Scientist: The target is a winged helix-turn-helix transcriptional regulator from Eubacteriales, and the binder is a nanobody, each chain numbered sequentially.
Target sequence: MVIIYHLSESHVLRFSELKRKMPQITEANLTKELRTLEAYGLIHWEVYREVPPRVEYSLTSIGTKFIPVLEAFETWALEYEAAQIESQS
Starting nanobody: QVQLQESGGGLVQAGGSLRLSCKASGITSVIQLMTWYRQAPGKERELVALIFDDGRTQTVDSVKGRFTISRDNVQNTVYLEMNNLKPEDTAVYYCNALILRTDENYWGQGTQVTVSS

Predicted complex (target, then binder):
């Protein structure tokens, strides 16, 4: 989940900053991904009362704790792919 | 150029109701975040309520239960239904559109709401 890694690295990001870090994602897909992560409780968004308003995204506590799980899965996925390639060669 | 035009303000007795409208023009896509602010004489502009394009809303505690924000995405129009108005609600009400992709903000010129006691 690339969005979670960007938020862990930068702590807090605006939509425009996430879009720039992920230039191939469409605005519609970025919106959908952010809504999904919010619905799972992994991120939250804040509208700051300042003038003009701004919206920022950050990890929740459980979202931060999810990072080691993602890293473990990525490690497993790489090992799985290597095993599949070796068994086919 | 995005342009915002507020309407629906006026003079109303305490306990009365008003419906504000803010129409966005100069843009064909749905604006992701629209917000109502207000500014009373001698005070800083403050957030009142906001609405996302998917219908999620927030309202400040001082108007919760009395003010309702809604929107019409086809017309790019946001509404503020103000009920049980109080003299402290007297302010110029401003509409704001935030374009998330560019962080650009657009403001209307404001509409006066005056609540007499």
């Amino acid at each position: 989940m690339v969005i979670i890694y960007h938020l862990s690295e930068s702590h807090v990001l605006r939509f425009s900053e996430l879009k720039r870090k992920m230039p191939q994602i469409t605005e519609a897909n970025l919106t959908k991904e952010l809504r999904t992560l919010e619905a799972y409780g992994l991120i939250h968004w804040e509208v700051y009362r300042e003038v003009p308003p701004r919206v920022e995204y950050s990890l929740t506590s459980i979202g931060t704790k999810f990072i080691p799980v993602l890293e473990a899965f990525e490690t497993w996925a790489l090992e799985y792919e290597a095993a599949q390639i070796e068994s086919q060669s | 150029q995005v342009q915002l035009q507020e309407s629906g303000g006026g003079l109303v007795q305490a306990g009365g109701s008003l419906r504000l409208s803010c129409k966005a023009s100069g843009i064909t896509s749905v604006i992701q975040l629209m917000t109502w602010y207000r500014q009373a004489p001698g005070k800083e502009r403050e957030l009142v309520a906001l609405i996302f394009d998917d219908g999620r809303t927030q309202t400040v505690d001082s108007v919760k239960g009395r003010f309702t924000i809604s929107r019409d995405n086809v017309q790019n129009t946001v509404y503020l239904e103000m009920n049980n108005l109080k003299p402290e609600d007297t302010a110029v009400y401003y509409c704001n559109a935030l374009i998330l992709r560019t962080d650009e903000n657009y403001w209307g010129q404001g509409t006066q709401v005056t609540v007499s006691s």
Everything here about structure and binding is computed, not measured. The first mutant carries N to Y at position 105, in CDR3. How does it do against the starting design?

Colleague: It is a poorer predicted binder, so the starting design remains the incumbent. The binder's N105 packs against the target's P52, whereas the model finds no settled position for Y105. Y is much bulkier than N, and the space beside P52 may not accommodate it.

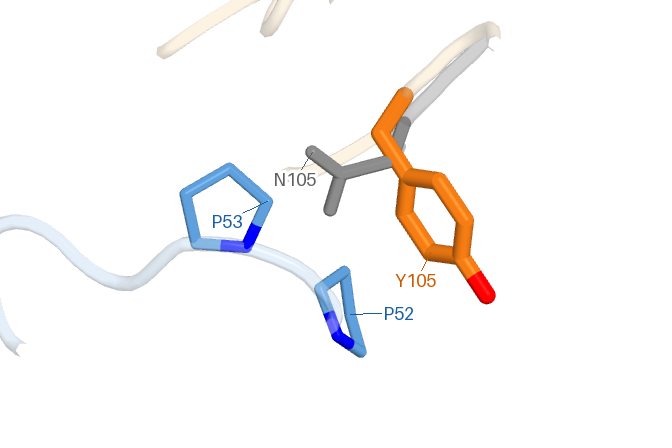
Close-up of N to Y at position 105, with the old side chain gray, the new one orange and the target's P52 and P53 blue. Only one of the repeated predictions is pictured each time, with dashes for its possible hydrogen bonds; the description keeps to bonds found in a majority of the models.

Scientist: Next, R to K at position 101, also in CDR3.

Colleague: That swap is predicted to be neutral, and the incumbent stays. The binder's R101 packs on the target's E27 and forms a salt bridge with it, and K101 does both as well. Since both side chains are long and positively charged, an even result is plausible.

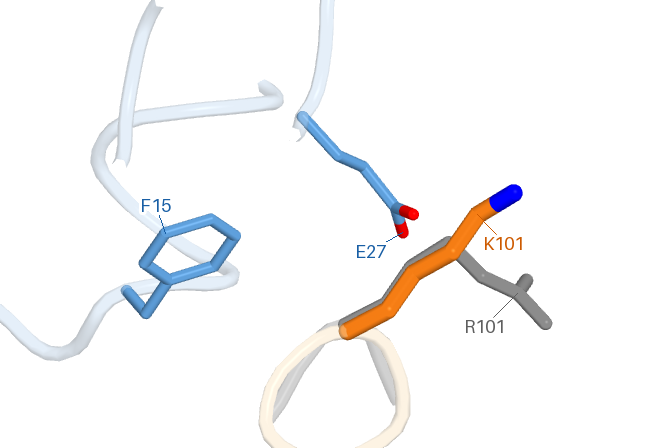
Close-up of R to K at position 101, with the target's F15 and E27.

Scientist: What about L to T at position 100, the CDR3 neighbor?

Colleague: This one is computed to be favorable, and the mutant becomes the new incumbent. L100 packs on the target's F15 and V55. T100 keeps F15, gives up V55 and hydrogen-bonds to the target's E27. Elsewhere, the binder's S29 also gains a hydrogen bond to E27, while Q32 gains one to Y57 and packs on V55; Q58 loses its packing on W45. A small polar side chain probably suits the surroundings of a charged E27 better than a greasy one.

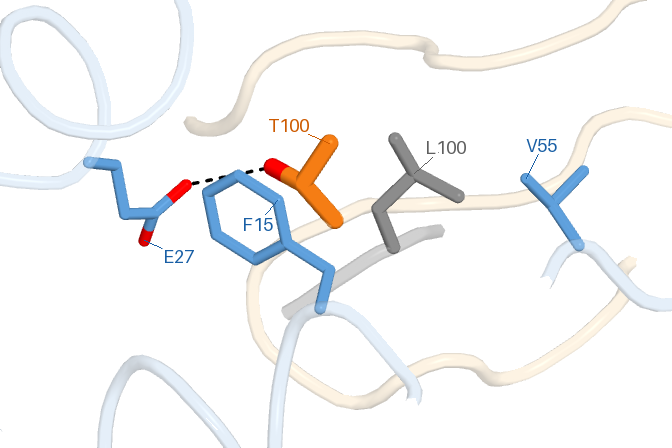
Close-up of L to T at position 100, with the target's F15, E27 and V55.

Scientist: Now a double mutant on that incumbent: R to G at position 56 in CDR2, together with R to A at position 101.

Colleague: The pair is predicted to be strongly deleterious, so the incumbent is unchanged. Before the swaps, the binder's R56 makes a salt bridge with the target's E38, and R101 makes one with E27 while packing on it. Afterwards neither G56 nor A101 has a reliable placement. Losing two charged side chains that face acidic residues is a likely reason, but this mutant can't say how much each swap contributes.

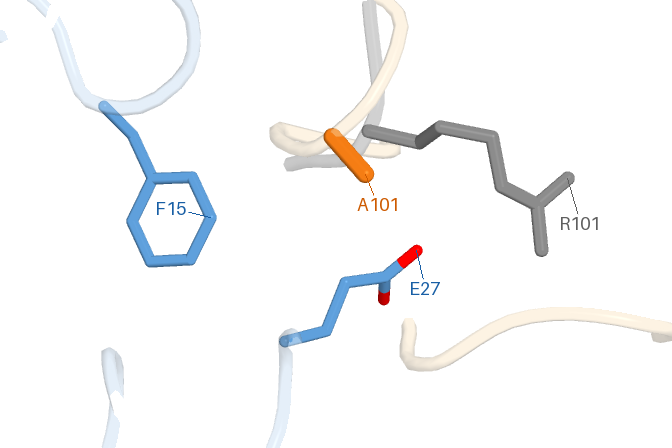
Close-up of R to A at position 101, with the target's F15 and E27.

Scientist: Another pair: V to S at position 30 in CDR1, with R to L at position 101.

Colleague: Together they make a better predicted binder, which takes over as the incumbent. V30 has little contact with the target, but S30 hydrogen-bonds to E27 through both its backbone and its side chain. L101 loses the salt bridge to E27 that R101 had, yet packs on the target's K19 and E27. T100 now packs on E27 instead of hydrogen-bonding to it, and F52 adds packing on V55. The new polar contacts from S30 may make up for the lost charge pair, though the two swaps aren't separated here.

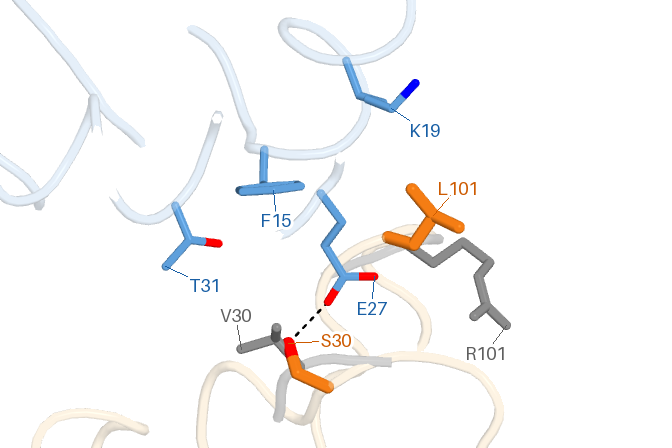
Close-up of V to S at position 30 and R to L at position 101, with the target's F15, K19, E27 and T31.

Scientist: Then L to V at position 98, in CDR3.

Colleague: It is predicted to bind far worse, and the incumbent holds. The binder's L98 packs on the target's V55; V98 has no dependable pose. V is just one carbon shorter than L, so this spot seems to need the full bulk of the larger side chain.

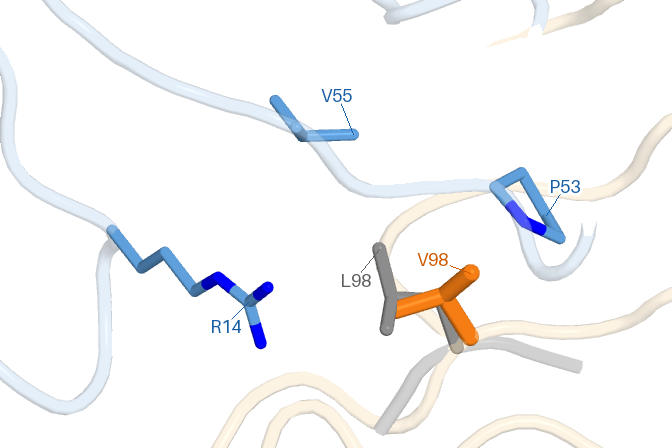
Close-up of L to V at position 98, with the target's R14, P53 and V55.

Scientist: What happens with F to A at position 52, in CDR2?

Colleague: The swap is predicted to be beneficial, and its mutant is the new incumbent. F52 packs on the target's W45, V47 and V55, while A52 touches only W45. Nearby, the binder's L33 picks up packing on V47, and Q32 loses its hydrogen bond to Y57. So the gain comes despite fewer contacts at position 52 itself. Perhaps the large ring crowds this patch and a small side chain lets its neighbors settle.

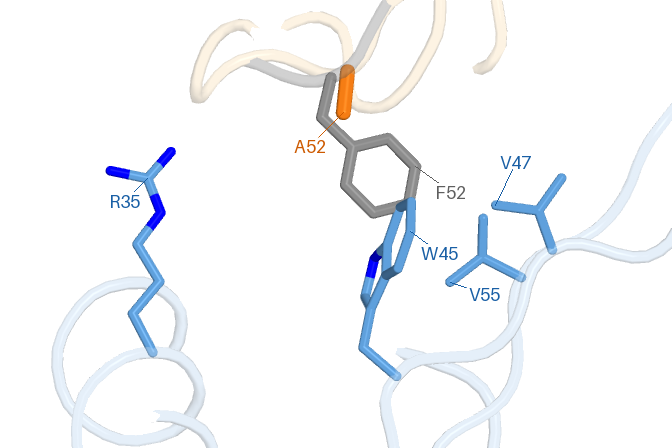
Close-up of F to A at position 52, with the target's R35, W45, V47 and V55.

Scientist: Back to position 100 in CDR3, this time T to P.

Colleague: That is computed to be unfavorable, and the incumbent stays in place. T100 packs on the target's F15 and E27. P100 keeps F15, loses E27 and gains a backbone-to-backbone hydrogen bond with S16. Other bonds disappear: S29's to E27, and those from the side chain of D103 to the backbone of F15 and S16. P is rigid and has no polar group in its side chain, so it may disturb the loop while offering E27 little.

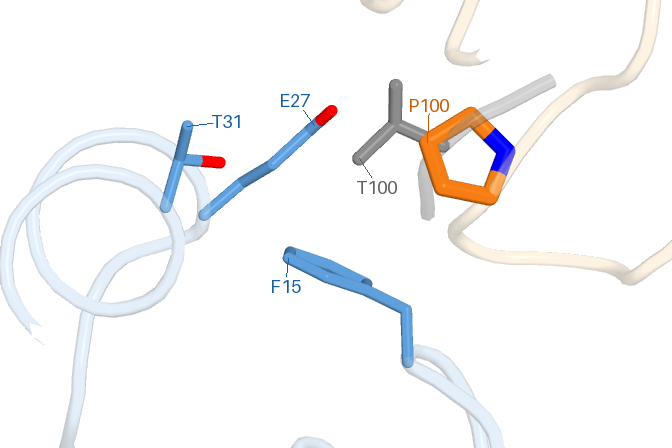
Close-up of T to P at position 100, with the target's F15, E27 and T31.

Scientist: And two CDR1 swaps at once, S to R at position 29 and L to F at position 33?

Colleague: This mutant is a much poorer predicted binder, leaving the incumbent as it was. S29 hydrogen-bonds to the target's E27, but R29 hardly meets it, despite the opposite charge. L33 packs on V47 and P53, whereas F33 turns to W45 and V55. S30 also loses both of its hydrogen bonds to E27, and L47 its packing on R49. Two larger side chains probably upset a closely fitted loop, but which one does more harm is unresolved.

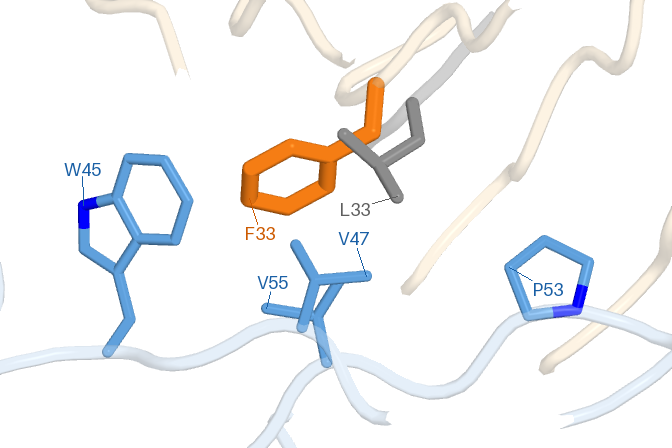
Close-up of L to F at position 33, with the target's W45, V47, P53 and V55.

Scientist: Does L to V at position 98 fare any differently on the present incumbent?

Colleague: No, it is again predicted to be strongly deleterious, and the incumbent remains. L98 packs on the target's V55, while V98 only grazes P53. The binder's N96 also loses its packing on P53, and the side chain of D103 loses its hydrogen bonds to the backbone of F15 and S16. The shorter side chain is again the likely cause, now in a changed background.

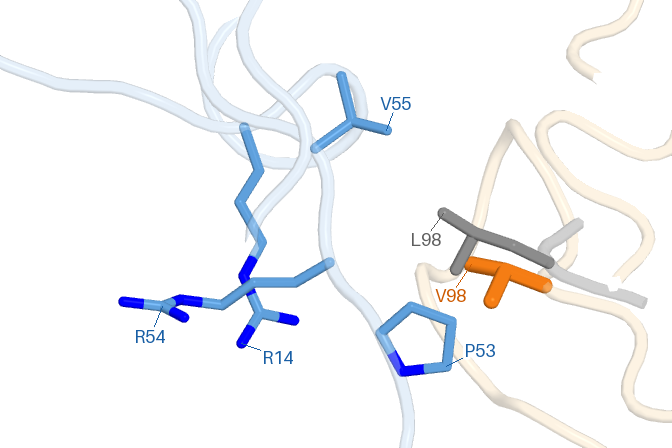
Close-up of L to V at position 98, with the target's R14, P53, R54 and V55.

Scientist: Position 56 in CDR2 again, with R to G on its own.

Colleague: Alone, the swap is still predicted to bind far worse, so the incumbent is kept. R56 pairs its charge with the target's E38 and packs on W45; G56 keeps no steady contact. The binder's D54 is also left near E38, negative beside negative. G has no side chain to replace either contact. This suggests that the loss at position 56 could account for much of the damage in the earlier double mutant.

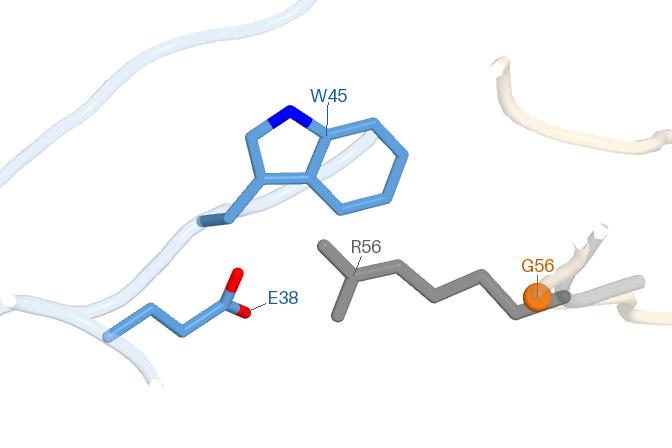
Close-up of R to G at position 56, with the target's E38 and W45.

Scientist: Position 52 now holds A. What does A to Y do there?

Colleague: It gives a poorer predicted binder, and the incumbent stands. A52 packs on the target's W45, and Y52 packs on both W45 and V47. The extra contact doesn't help the prediction, which fits the idea that a large aromatic ring is too big for this place.

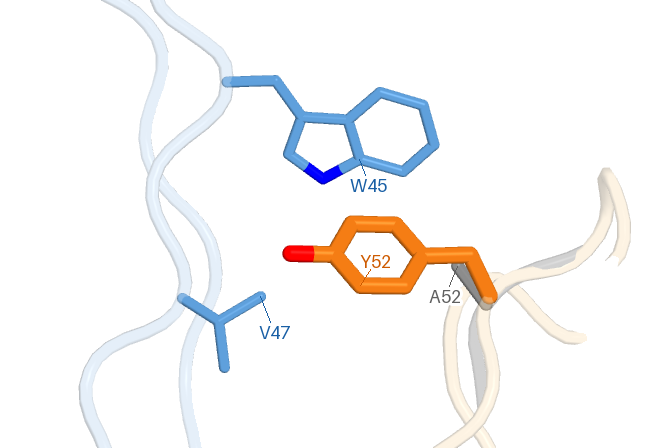
Close-up of A to Y at position 52, with the target's W45 and V47.

Scientist: Another double: R to E at position 56, with T to N at position 102 in CDR3.

Colleague: The combination is computed to be highly unfavorable; the incumbent is retained. R56 forms a salt bridge with the target's E38 and packs on W45, while E56 puts a negative charge near E38's own. D54 ends up close to E38 too, and L101 loses its packing on E27. Residue 102 has only slight contact with S16 before and after. Charge repulsion at position 56 is the likelier problem, though the pair doesn't prove it.

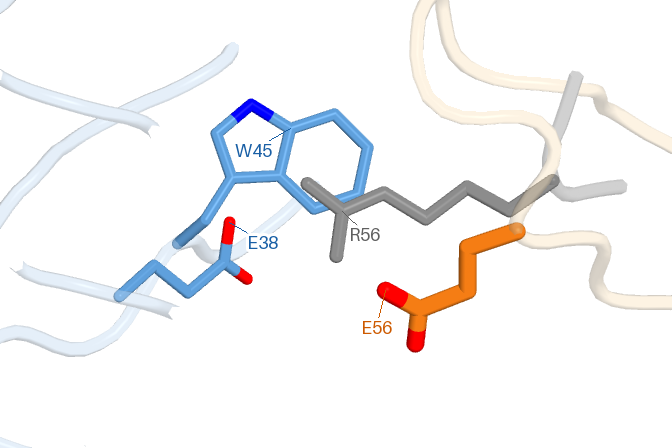
Close-up of R to E at position 56, with the target's E38 and W45.

Scientist: Suppose position 56 goes from R to Y.

Colleague: That mutant is predicted to bind far worse, and the incumbent is not displaced. Y56 still packs on the target's W45, but the salt bridge to E38 is gone. New hydrogen bonds from Q32 to Y57 and from the backbone of D103 to R14 don't rescue it. Packing on W45 seems insufficient without the positive charge.

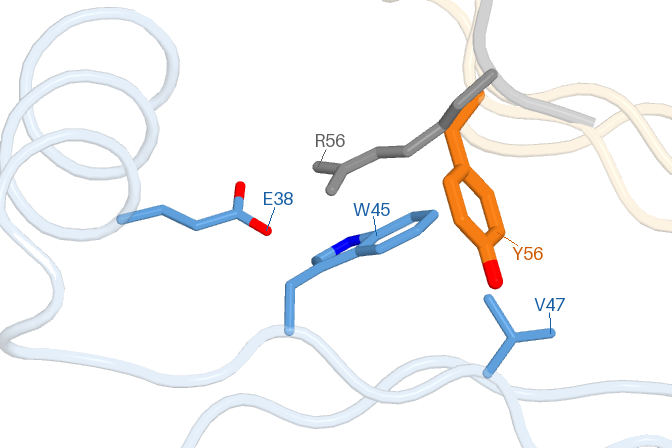
Close-up of R to Y at position 56, with the target's E38, W45 and V47.

Scientist: And R to L at position 56, paired with N to I at position 96 in CDR3?

Colleague: Strongly deleterious, by the prediction, so the incumbent carries on. L56 packs on the target's W45 as R56 does, but can't pair with E38. I96 packs on P53, just as N96 does. The missing charge at position 56 is again the plausible reason, although the effect of I96 isn't isolated.

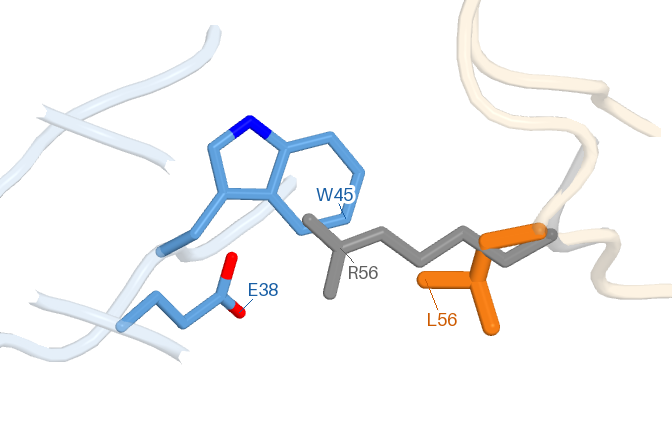
Close-up of R to L at position 56, with the target's E38 and W45.

Scientist: In CDR1, how about Q to W at position 32?

Colleague: It is a far poorer predicted binder, and the incumbent is untouched. Q32 packs on the target's V55, but W32 has no well-defined position. W is much larger than Q, so it probably doesn't fit in the space Q32 occupies.

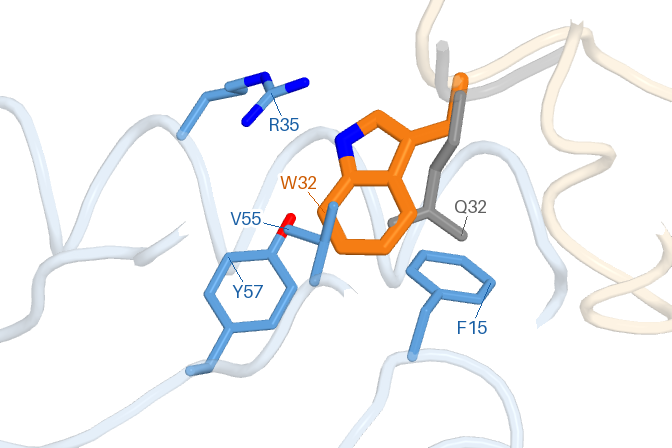
Close-up of Q to W at position 32, with the target's F15, R35, V55 and Y57.

Scientist: Position 98 once more, with L to I.

Colleague: This swap comes out about neutral in the predictions, so the incumbent keeps its place. L98 packs on the target's V55; I98 packs on P53 and R54 instead. R45 gains packing on V51 and the backbone of D103 a hydrogen bond to R14, while L33 loses P53. I has as many carbons as L, which may be why it is tolerated where V is not.

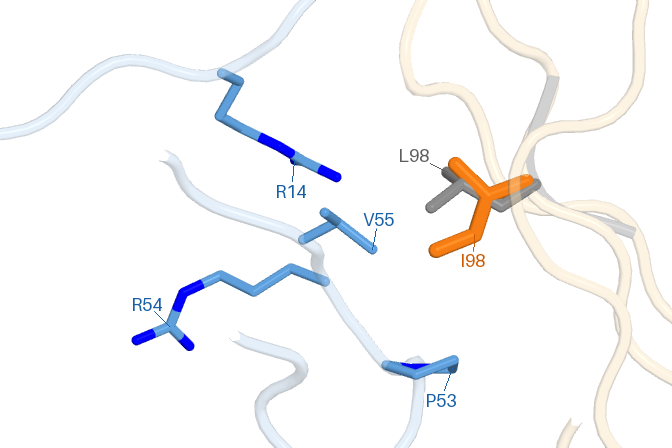
Close-up of L to I at position 98, with the target's R14, P53, R54 and V55.

Scientist: Next is D to K at position 103, in CDR3.

Colleague: The swap is predicted to be severely deleterious, and the incumbent stays. D103 forms a salt bridge with the target's R14, packs on R14 and S16, and hydrogen-bonds through its side chain to S16 and to the backbone of F15 and S16. K103 has no trustworthy pose. It would bring a positive charge toward R14, so repulsion is a likely factor.

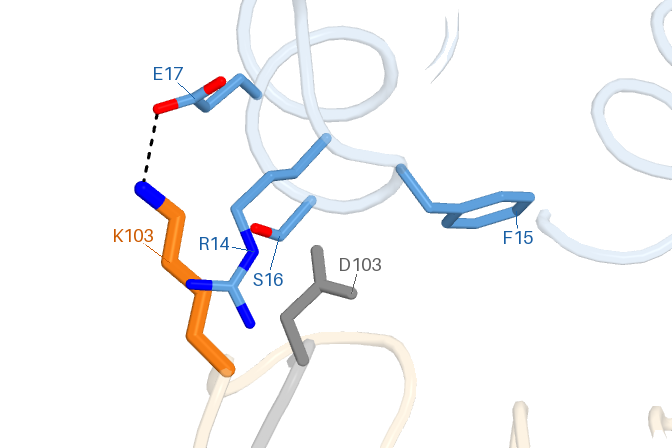
Close-up of D to K at position 103, with the target's R14, F15, S16 and E17.

Scientist: And L to D at position 50, in CDR2?

Colleague: It is computed to be neutral, so the incumbent is not replaced. L50 has only faint contact with the target's V47, whereas D50 packs on R49 and forms a salt bridge with it. L98 also gains packing on R54. The contacts don't explain why this new charge pair brings no predicted gain.

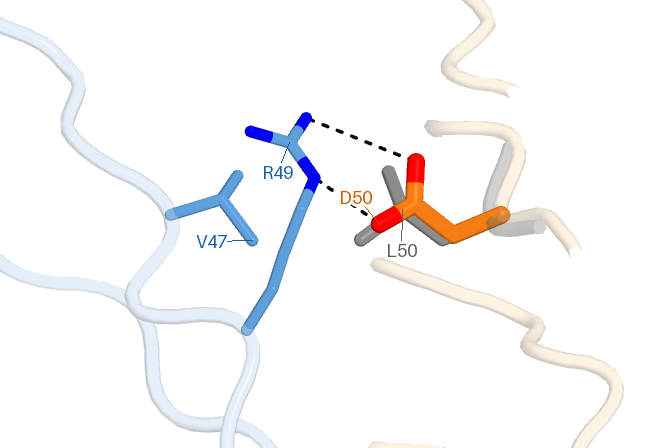
Close-up of L to D at position 50, with the target's V47 and R49.

Scientist: Which design finishes as the best, then?

Colleague: The one that has been the incumbent since F to A at position 52. It differs from the starting nanobody by V to S at 30, F to A at 52, L to T at 100 and R to L at 101, and it is predicted to bind far better than the start.
Final nanobody: QVQLQESGGGLVQAGGSLRLSCKASGITSSIQLMTWYRQAPGKERELVALIADDGRTQTVDSVKGRFTISRDNVQNTVYLEMNNLKPEDTAVYYCNALITLTDENYWGQGTQVTVSS

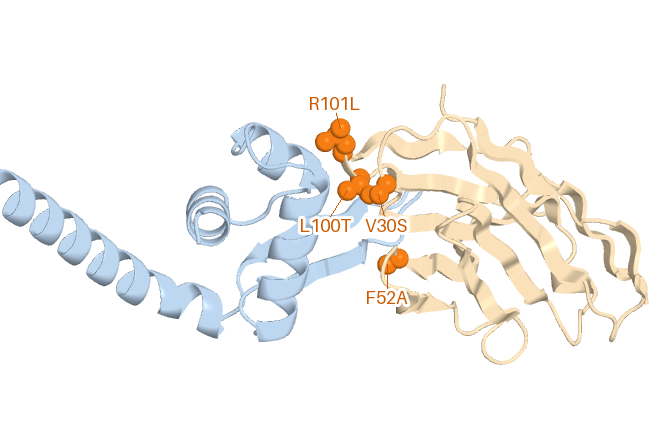
The whole final complex, with the target pale blue, the binder pale orange and the side chains that differ from the start shown as orange spheres.

Scientist: What does this target want from a binder?

Colleague: The predictions favor matching its charges first. Keep R at position 56 to face the target's E38: G, Y, and the mutants carrying E or L there all fall far behind. Keep D at 103 for R14 and S16, and avoid K.

Next comes size. Position 98 wants a hydrophobic side chain as large as L or I; V is too little. Position 52 favors small A over F or Y, even though the rings touch more of the target. Q at 32 and N at 105 are better left alone than replaced by W or Y.

Around E27, T at 100 is favored over L and P. S at 30 and L at 101 look good as a pair, but their separate shares are unknown. K matches R at 101, while A there has been seen only in a failing double mutant. Bulkier side chains at 29 and 33 look risky as a pair. Position 50 appears tolerant, accepting L or D.

Scientist: And the contacts no swap has tested?

Colleague: In the final model, the binder's D53 pairs with R35, and Y37 and W107 pack around V51 and its neighbors. Keeping them is sensible, but their importance remains an assumption.